The target is a DUF6602 domain-containing protein: MDSIFNLEEFHKSITGELVSARNRVRNLIGNKNWGEEGRYKEAILRNLIKRFISPRYIVGTGFIVKNVNGKIRCTTQIDILIFDSNYPILFSEGDFYIVTPNSVKAVIEVKTRLRSGDLTEVVEKINEIGSFLEETRMLGKYDPFIGIFSYEGHHSIPSLESNIKDRIINGIKNQCYIDCITLNKDIFIKYPSLEDKFQVYHAKDFSFSFFISNLIKKVMDEPMGDESPTWFPKDKGNTKLFDIDVDI

The starting binder was this nanobody, numbered sequentially along its chain: QVQLQESGGGLVQPGGSLTLSCAASGYGFRIYKSGWFRQAPGKENEGVAAIRVPNGATTYADSVKGRFTISRDNAKDTVYLRMNSLKPEDTAIYYCASVVYFPGSDDPDLYWGQGTQVTVSS

Predicted complex (target, then binder):
């Protein structure tokens, strides 16, 4: 019999990989290319995601466009765009793509440091992309994954609720389409499909792996079997801090 | 198992109105979204309207905005489509669909009704 796999260390290693890759760049260039750090973090996360999903799904950046009564509508620029390669691609060059809504499986906004003061704008931006997609995909079994992934952000647990609650709520108009938010490696936020509330967790190094687990589940469309504790840890236990009710 | 049953279809003159109903029955389910699709002869299925159950948010196809209204009776697990100012191009088989969750599962299931015919002609 082989040794039993250590779930906690596996998921901590995902966080370690992301942090180590980011730090490798910082250790070489320090603050001299701060504007370019955003590009490196997007690429690091895109490459990690590619390791966990079927090659049927393309991971890139770009725009989503649709034709509404002869008028072209498009999203803002999307940091991580995941789509089904079985659908036509309107434009592709390198990792840059322009696609239509029916192909889209995930949209992720990536931040180096998501400050509480920026939270409303980021939430509004990504939630508008969710609304854009919903207008075309009215009633699918699985909705596209909509997420915000930040490497760094607010750390103080005692002041967390007061810093984020109203800012998240104020970014949402009519309906919430966001599935998951990471503020850093320790704070994970999830919006369950059946509830009108965000659930905020002190995940203690698991925030990134929980984000990726939820992403993979929605992108792949297939139910995970009894192996789900290995890939999609279910037990949040006593790590939940509070809820944010989205009563709009 | 969940079963969806449509009713309220029929023949109507242009400019007329109809209300479709879709009742859900079964055990141990919670509806997350409900909606209506239609298929005209020789055409693909088209989404018409949808409603999200937790917050009541609605979505409509551009071709029906302002004329059709989707609503829900929470107590009866029934979704409605009120169709006003009907046009010949609204002629189709209308299908109800619901996305549901069963207790203890994060995986949704999608159920469809049998369909009800709506015919708009003079």
């Amino acid at each position: 019999m082989d040794s039993i796999f250590n779930l906690e260390e596996f998921h901590k290693s995902i966080t370690g990989e992301l942090v180590s890759a980011r730090n490798r760049v910082r250790n070489l260039i320090g603050n001299k290319n701060w504007g370019e750090e955003g590009r490196y973090k997007e690429a690091i996360l895109r490459n990690l995601i590619k390791r966990f999903i079927s090659p049927r799904y393309i991971v890139g950046t770009g725009f989503i466009v649709k034709n509404v009564n002869g008028k072209i509508r498009c999203t803002t620029q999307i940091d991580i765009l995941i789509f089904d390669s079985n659908y036509p691609i309107l434009f592709s060059e390198g990792d840059f793509y322009i696609v239509t809504p029916n192909s889209v499986k995930a949209v992720i906004e990536v931040k180096t440091r998501l400050r509480s003061g920026d939270l409303t704008e980021v939430v509004e931006k990504i939630n508008e992309i969710g609304s854009f997609l919903e207008e075309t995909r009215m009633l699918g079994k699985y909705d596209p994954f909509i997420g915000i992934f930040s490497y760094e952000g607010h750390h103080s647990i005692p002041s967390l609720e007061s810093n984020i609650k109203d800012r998240i709520i104020n970014g949402i108009k009519n309906q919430c389409y966001i599935d998951c938010i990471t503020l850093n490696k320790d704070i994970f936020i999830k919006y369950p499909s059946l509830e009108d509330k965000f659930q905020v967790y002190h995940a203690k190094d698991f925030s990134f792996s929980f984000f990726i687990s939820n992403l993979i589940k929605k992108v792949m469309d297939e139910p995970m079997g009894d192996e789900s504790p290995t890939w999609f840890p279910k037990d949040k236990g006593n790590t939940k801090l509070f809820d944010i009710d989205v009563d709009i | 198992q969940v079963q969806l049953q449509e009713s309220g279809g029929g023949l109507v003159q242009p400019g007329g109105s109809l209300t479709l109903s879709c009742a859900a029955s079964g055990y141990g389910f919670r509806i997350y979204k409900s909606g209506w699709f239609r298929q005209a002869p020789g055409k693909e299925n088209e989404g018409v309207a949808a409603i999200r159950v937790p917050n009541g948010a609605t979505t409509y196809a551009d071709s029906v905005k302002g004329r059709f209204t989707i609503s829900r009776d929470n107590a009866k697990d029934t979704v409605y489509l009120r169709m006003n100012s009907l046009k010949p191009e609204d002629t189709a088989i209308y299908y109800c669909a619901s996305v549901v969750y069963f207790p203890g599962s994060d995986d949704p299931d999608l159920y469809w009704g049998q369909g009800t015919q709506v015919t708009v002609s003079s």

All structures and changes in binding described here were predicted by computer, not measured in the lab.

The first variant put aspartate in place of the binder's Tyr32, histidine in place of Tyr101 and glutamate in place of Asp106. Predicted affinity fell, and the nanobody could not be placed reliably. Both tyrosines had rested on the target's Ser193 and Leu194, with Tyr32 hydrogen-bonding to its Asp143. Aspartate may have removed that packing while setting two negative charges together.

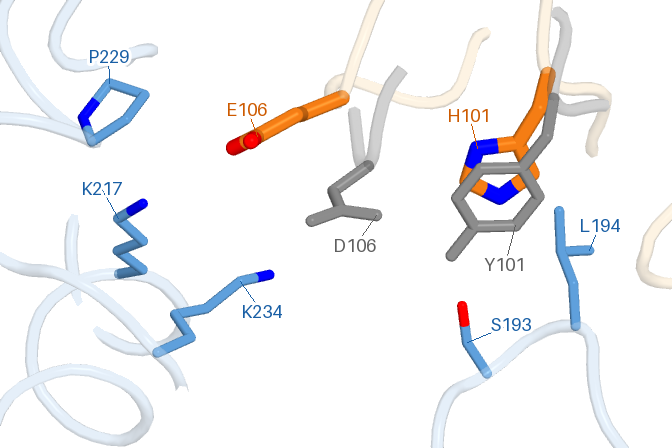
Glutamate in place of Asp106 and histidine in place of Tyr101 near the target's Ser193, Leu194 and Lys217, with old side chains gray, new ones orange and target residues blue. Each close-up shows one of several predicted models, with close polar atoms joined by dashes; some don't hold up in repeat predictions, and the text doesn't count them.

With phenylalanine in place of both Asn55 and Tyr101, and asparagine in place of Asp109, the modelled interface improved. Asn55 in CDR2 had only grazed the target, whereas Phe55 lay against its Gln175, Asp196, Val246 and Ile248, plausibly burying more hydrophobic surface. Phe101 lost the hydrogen bond to the target's Ser193 but kept the packing, and position 109 remained peripheral. This became the parent sequence.

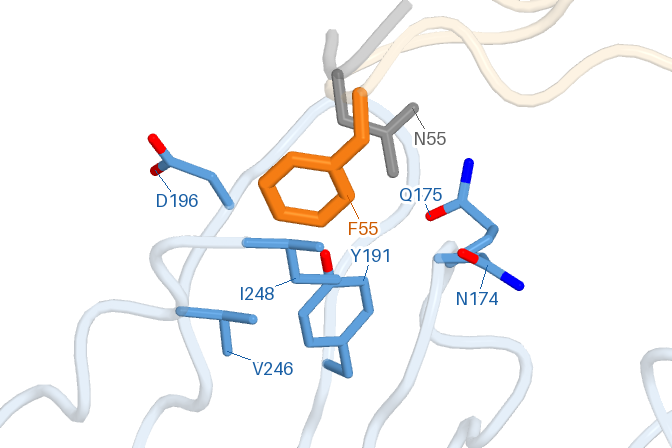
Phenylalanine in place of Asn55, with the target's Gln175, Asp196, Val246 and Ile248.

Phenylalanine in place of Asp106 and isoleucine in place of Pro108, both in CDR3, were predicted to be very damaging, leaving no trustworthy binding mode. In the parent sequence, Asp106 formed a salt bridge with the target's Lys234, and Pro108 sat against its Lys141 and Tyr142. Losing the charge, the proline's constraint on the loop, or both could have been responsible.

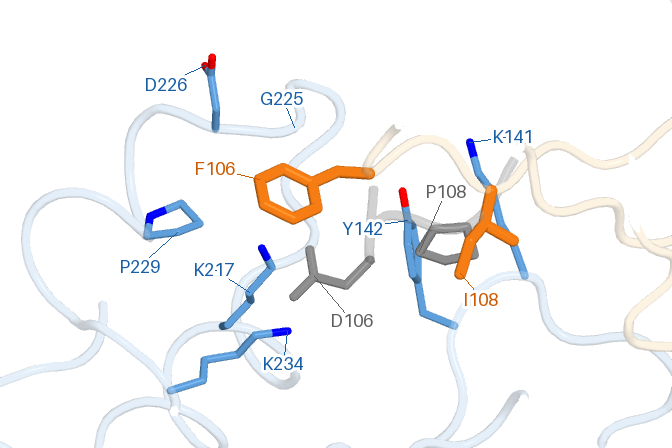
Phenylalanine in place of Asp106 and isoleucine in place of Pro108, near the target's Lys141, Tyr142 and Lys234.

Next came lysine in place of Arg52, methionine in place of Asp106 and valine in place of Pro108. Predicted affinity fell sharply, and the arrangement of the complex became uncertain. Arg52 had formed salt bridges with the target's Glu134 and Asp143 while lying against its Gln175 and Tyr177. Lysine keeps the charge but lacks the broad guanidinium group, although the CDR3 mutations could equally explain the result.

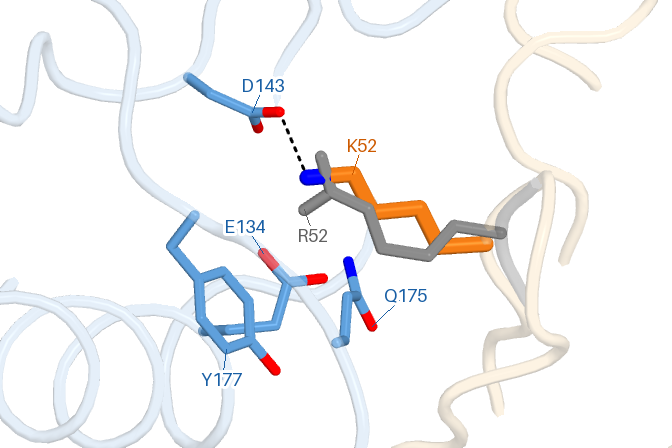
Lysine in place of Arg52, among the target's Glu134, Asp143, Gln175 and Tyr177.

Valine in place of Ile31, phenylalanine in place of Tyr32 and serine in place of Phe55 were together predicted to be advantageous. Ser55 traded the ring's broad contact for a hydrogen bond to the target's Gln175. In CDR1, Phe32 gave up the target's Asp143 but stayed on its Ser193 and Leu194, while Val31 remained marginal. The binder's Arg30 also gained a hydrogen bond to the backbone of that leucine, so a subtle reseating may have contributed. All three mutations entered the parent sequence.

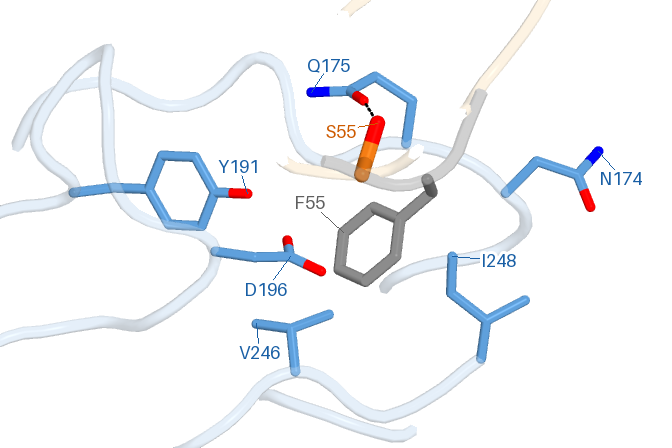
Serine in place of Phe55, with the target's Gln175, Asp196, Val246 and Ile248.

When alanine was put in place of Ser55, tyrosine in place of Val99 and methionine in place of Pro108, the modelled interface deteriorated severely. No dependable placement emerged. Alanine could not keep the serine's hydrogen bond, and methionine removed the proline ring. Val99 had just skirted the target's Leu139 to Lys141, where tyrosine may have been too bulky.

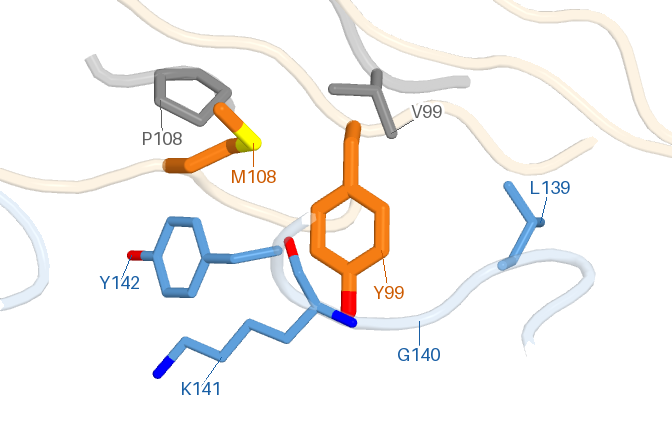
Tyrosine in place of Val99 and methionine in place of Pro108, beside the target's Leu139 to Tyr142.

Leucine in place of Ala57, serine in place of Thr59 and isoleucine in place of Asp106 were expected to hurt considerably. Ala57 had contacted the target's Gln175, and Thr59 its Met138. Isoleucine could not pair with the target's Lys234, but with the binder's position unresolved, that loss could not be separated from the CDR2 mutations.

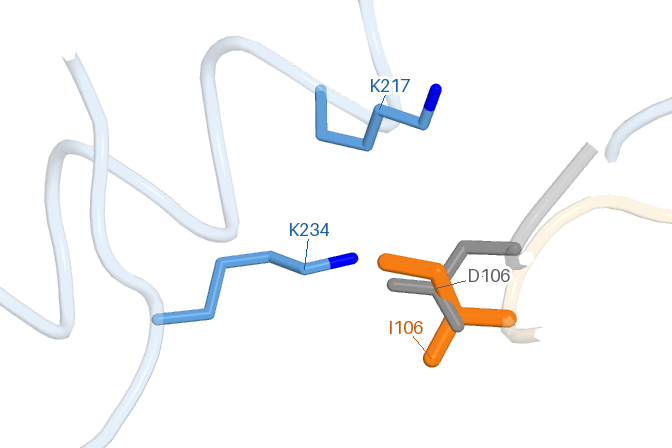
Isoleucine in place of Asp106, near the target's Lys217 and Lys234.

Another variant carried isoleucine in place of Arg52, glutamate in place of Pro54 and serine in place of Leu110. Predicted affinity dropped steeply, with no convincing model of the complex. Isoleucine could make neither of the arginine's salt bridges. Pro54 had touched the target's Leu194 and Leu110 its Lys141, and glutamate may have been unwelcome near the acidic residues following that target leucine.

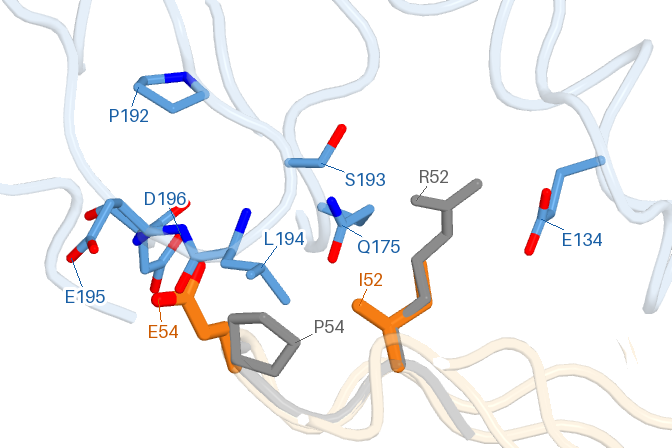
Isoleucine in place of Arg52 and glutamate in place of Pro54, overlaid on the parent sequence's pose near the target's Glu134, Gln175 and Leu194 to Asp196.

With leucine in place of Ser55 and tyrosine in place of Phe101, the modelled interface deteriorated. Leu55 still touched the target's Gln175, but had neither serine's hydrogen bond nor the wider reach of the earlier phenylalanine. Tyr101 packed as before without recovering its original hydrogen bond to the target's Ser193, so the restored hydroxyl apparently offered no compensation.

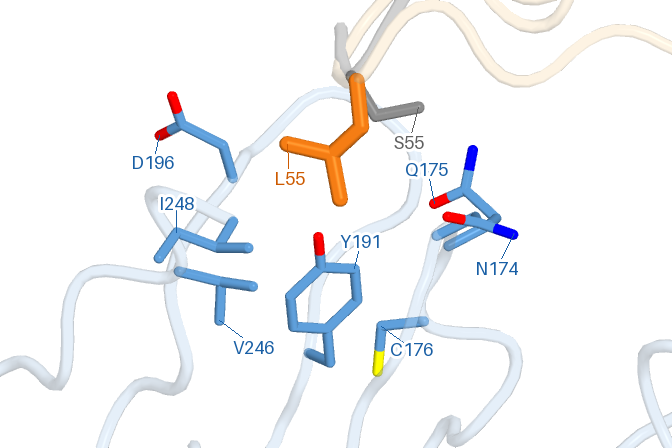
Leucine in place of Ser55, with the target's Asn174, Gln175 and Asp196.

Aspartate in place of Gly35, lysine in place of Arg52 and proline in place of Ala97 were predicted to be highly damaging, and the binding geometry was left in doubt. Gly35 and Ala97 had both lain at the edge of the target's Leu139. Besides the loss of the arginine, a charge beside that leucine or a proline distorting the base of CDR3 may have mattered.

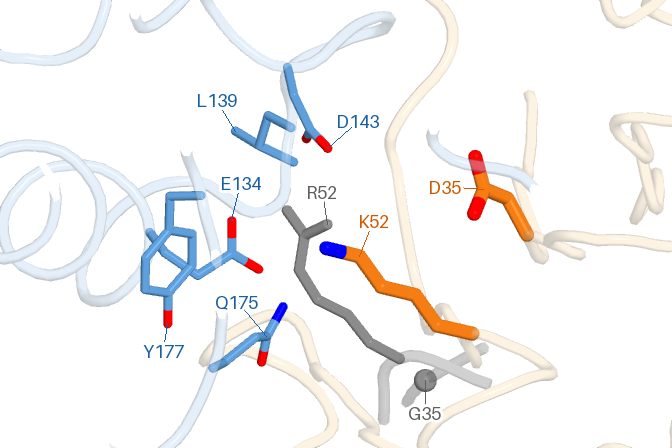
Lysine in place of Arg52 and aspartate in place of Gly35, with the target's Glu134, Leu139 and Asp143.

The combination of tyrosine in place of Gly35, isoleucine in place of Pro54 and glutamine in place of Ala57 was expected to hurt badly. The original residues had bordered the target's Leu139, Leu194 and Gln175, respectively. All three replacements were larger, suggesting crowding, though the model was too uncertain to locate a clash.

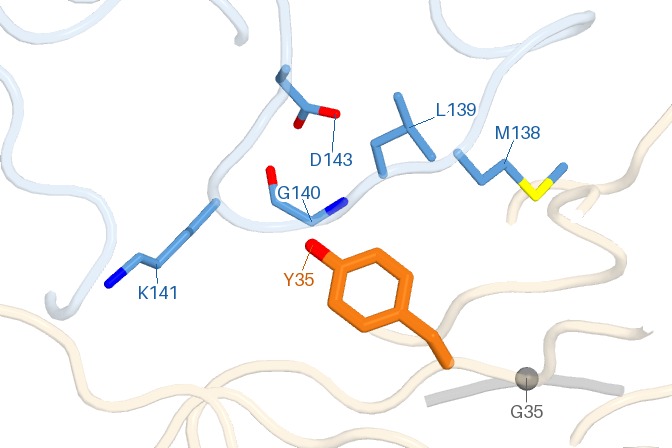
Tyrosine in place of Gly35, beside the target's Met138 to Lys141.

For lysine in place of Phe32, isoleucine in place of Ala97 and phenylalanine in place of Pro108, predicted affinity fell a long way. Yet Lys32 gained a salt bridge to the target's Asp143, Ile97 pressed against its Leu139, and both Lys32 and the backbone of Phe108 hydrogen-bonded to its Lys141. Meanwhile, the binder's Arg30 lost the target's Leu194, Arg52 lost its Tyr177, and position 32 left its Ser193. The new interactions may have come at the expense of a better overall fit.

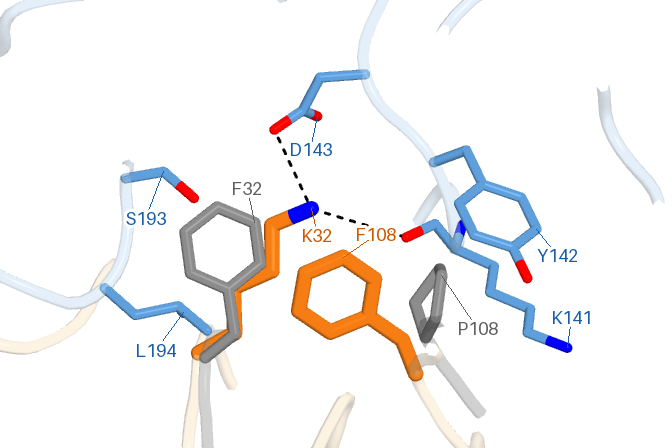
Lysine in place of Phe32 and phenylalanine in place of Pro108, with the target's Lys141, Tyr142, Asp143 and Leu194.

Valine in place of Thr59 and glutamate in place of Leu110 made the modelled interface deteriorate markedly. Val59 kept the target's Met138 and added its Thr136, while the binder's Ala57 came away from the target's Gln175. Glu110 formed no salt bridge with the target's Lys141 and largely lost the leucine's contact with it. These modest shifts did not readily explain so large an effect.

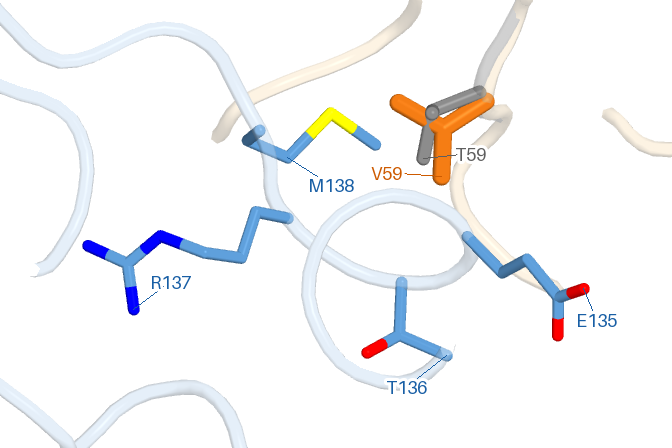
Valine in place of Thr59 near the target's Thr136 and Met138, with the earlier binder overlaid on the new pose.

With methionine in place of Ser34 and alanine in place of Leu110, predicted affinity rose. Met34, like the serine, scarcely reached the target's Leu139. Ala110 kept contact with the target's Lys141, the binder's Val99 now settled against that lysine too, and framework Asp62 met the target's Val68. The smaller side chain may have allowed a closer approach, though neither mutation was tested alone. Both were kept.

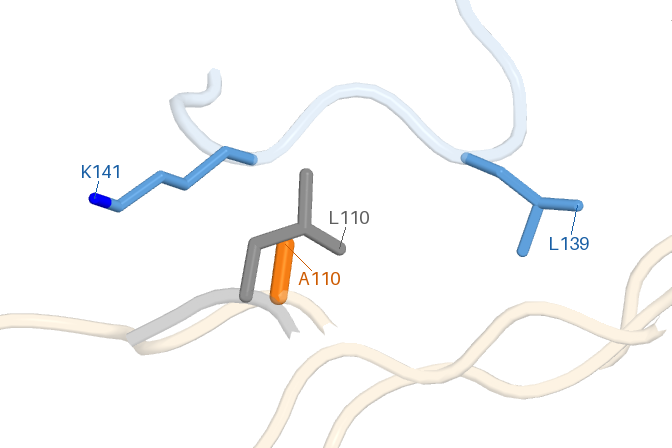
Alanine in place of Leu110, with the target's Leu139 and Lys141.

That variant was the best overall, with a confidently modelled interface and predicted affinity far above the start. It carried Val31, Phe32, Met34, Ser55, Phe101, Asn109 and Ala110: QVQLQESGGGLVQPGGSLTLSCAASGYGFRVFKMGWFRQAPGKENEGVAAIRVPSGATTYADSVKGRFTISRDNAKDTVYLRMNSLKPEDTAIYYCASVVFFPGSDDPNAYWGQGTQVTVSS

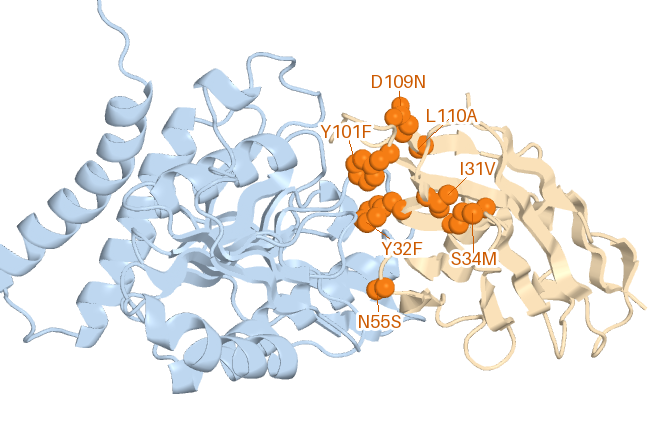
The final complex, with the target pale blue, the binder pale orange and side chains differing from the start as orange spheres.

For this target, the predictions favor aromatic rings at binder positions 32 and 101 against its Ser193 and Leu194, supported by Arg30 and Pro54, with no need for tyrosine hydroxyls. They favor the binder's Arg52 and Lys33 facing the target's acidic Glu134 and Asp143, and the binder's Asp106 opposite the target's Lys234. Around the target's Met138 to Tyr142, the preferred binder residues were compact: Ala50, Thr59, Ala97, Val99, Pro108 and Ala110. Binder position 55 did well with a serine hydrogen-bonding to the target's Gln175, or earlier with a far-reaching phenylalanine.

The predictions argue against replacing the binder's Arg52, Asp106 or Pro108, enlarging Gly35 or Ala57, or putting charge at positions 32 and 110. Because every variant combined mutations, these remain patterns, not isolated effects.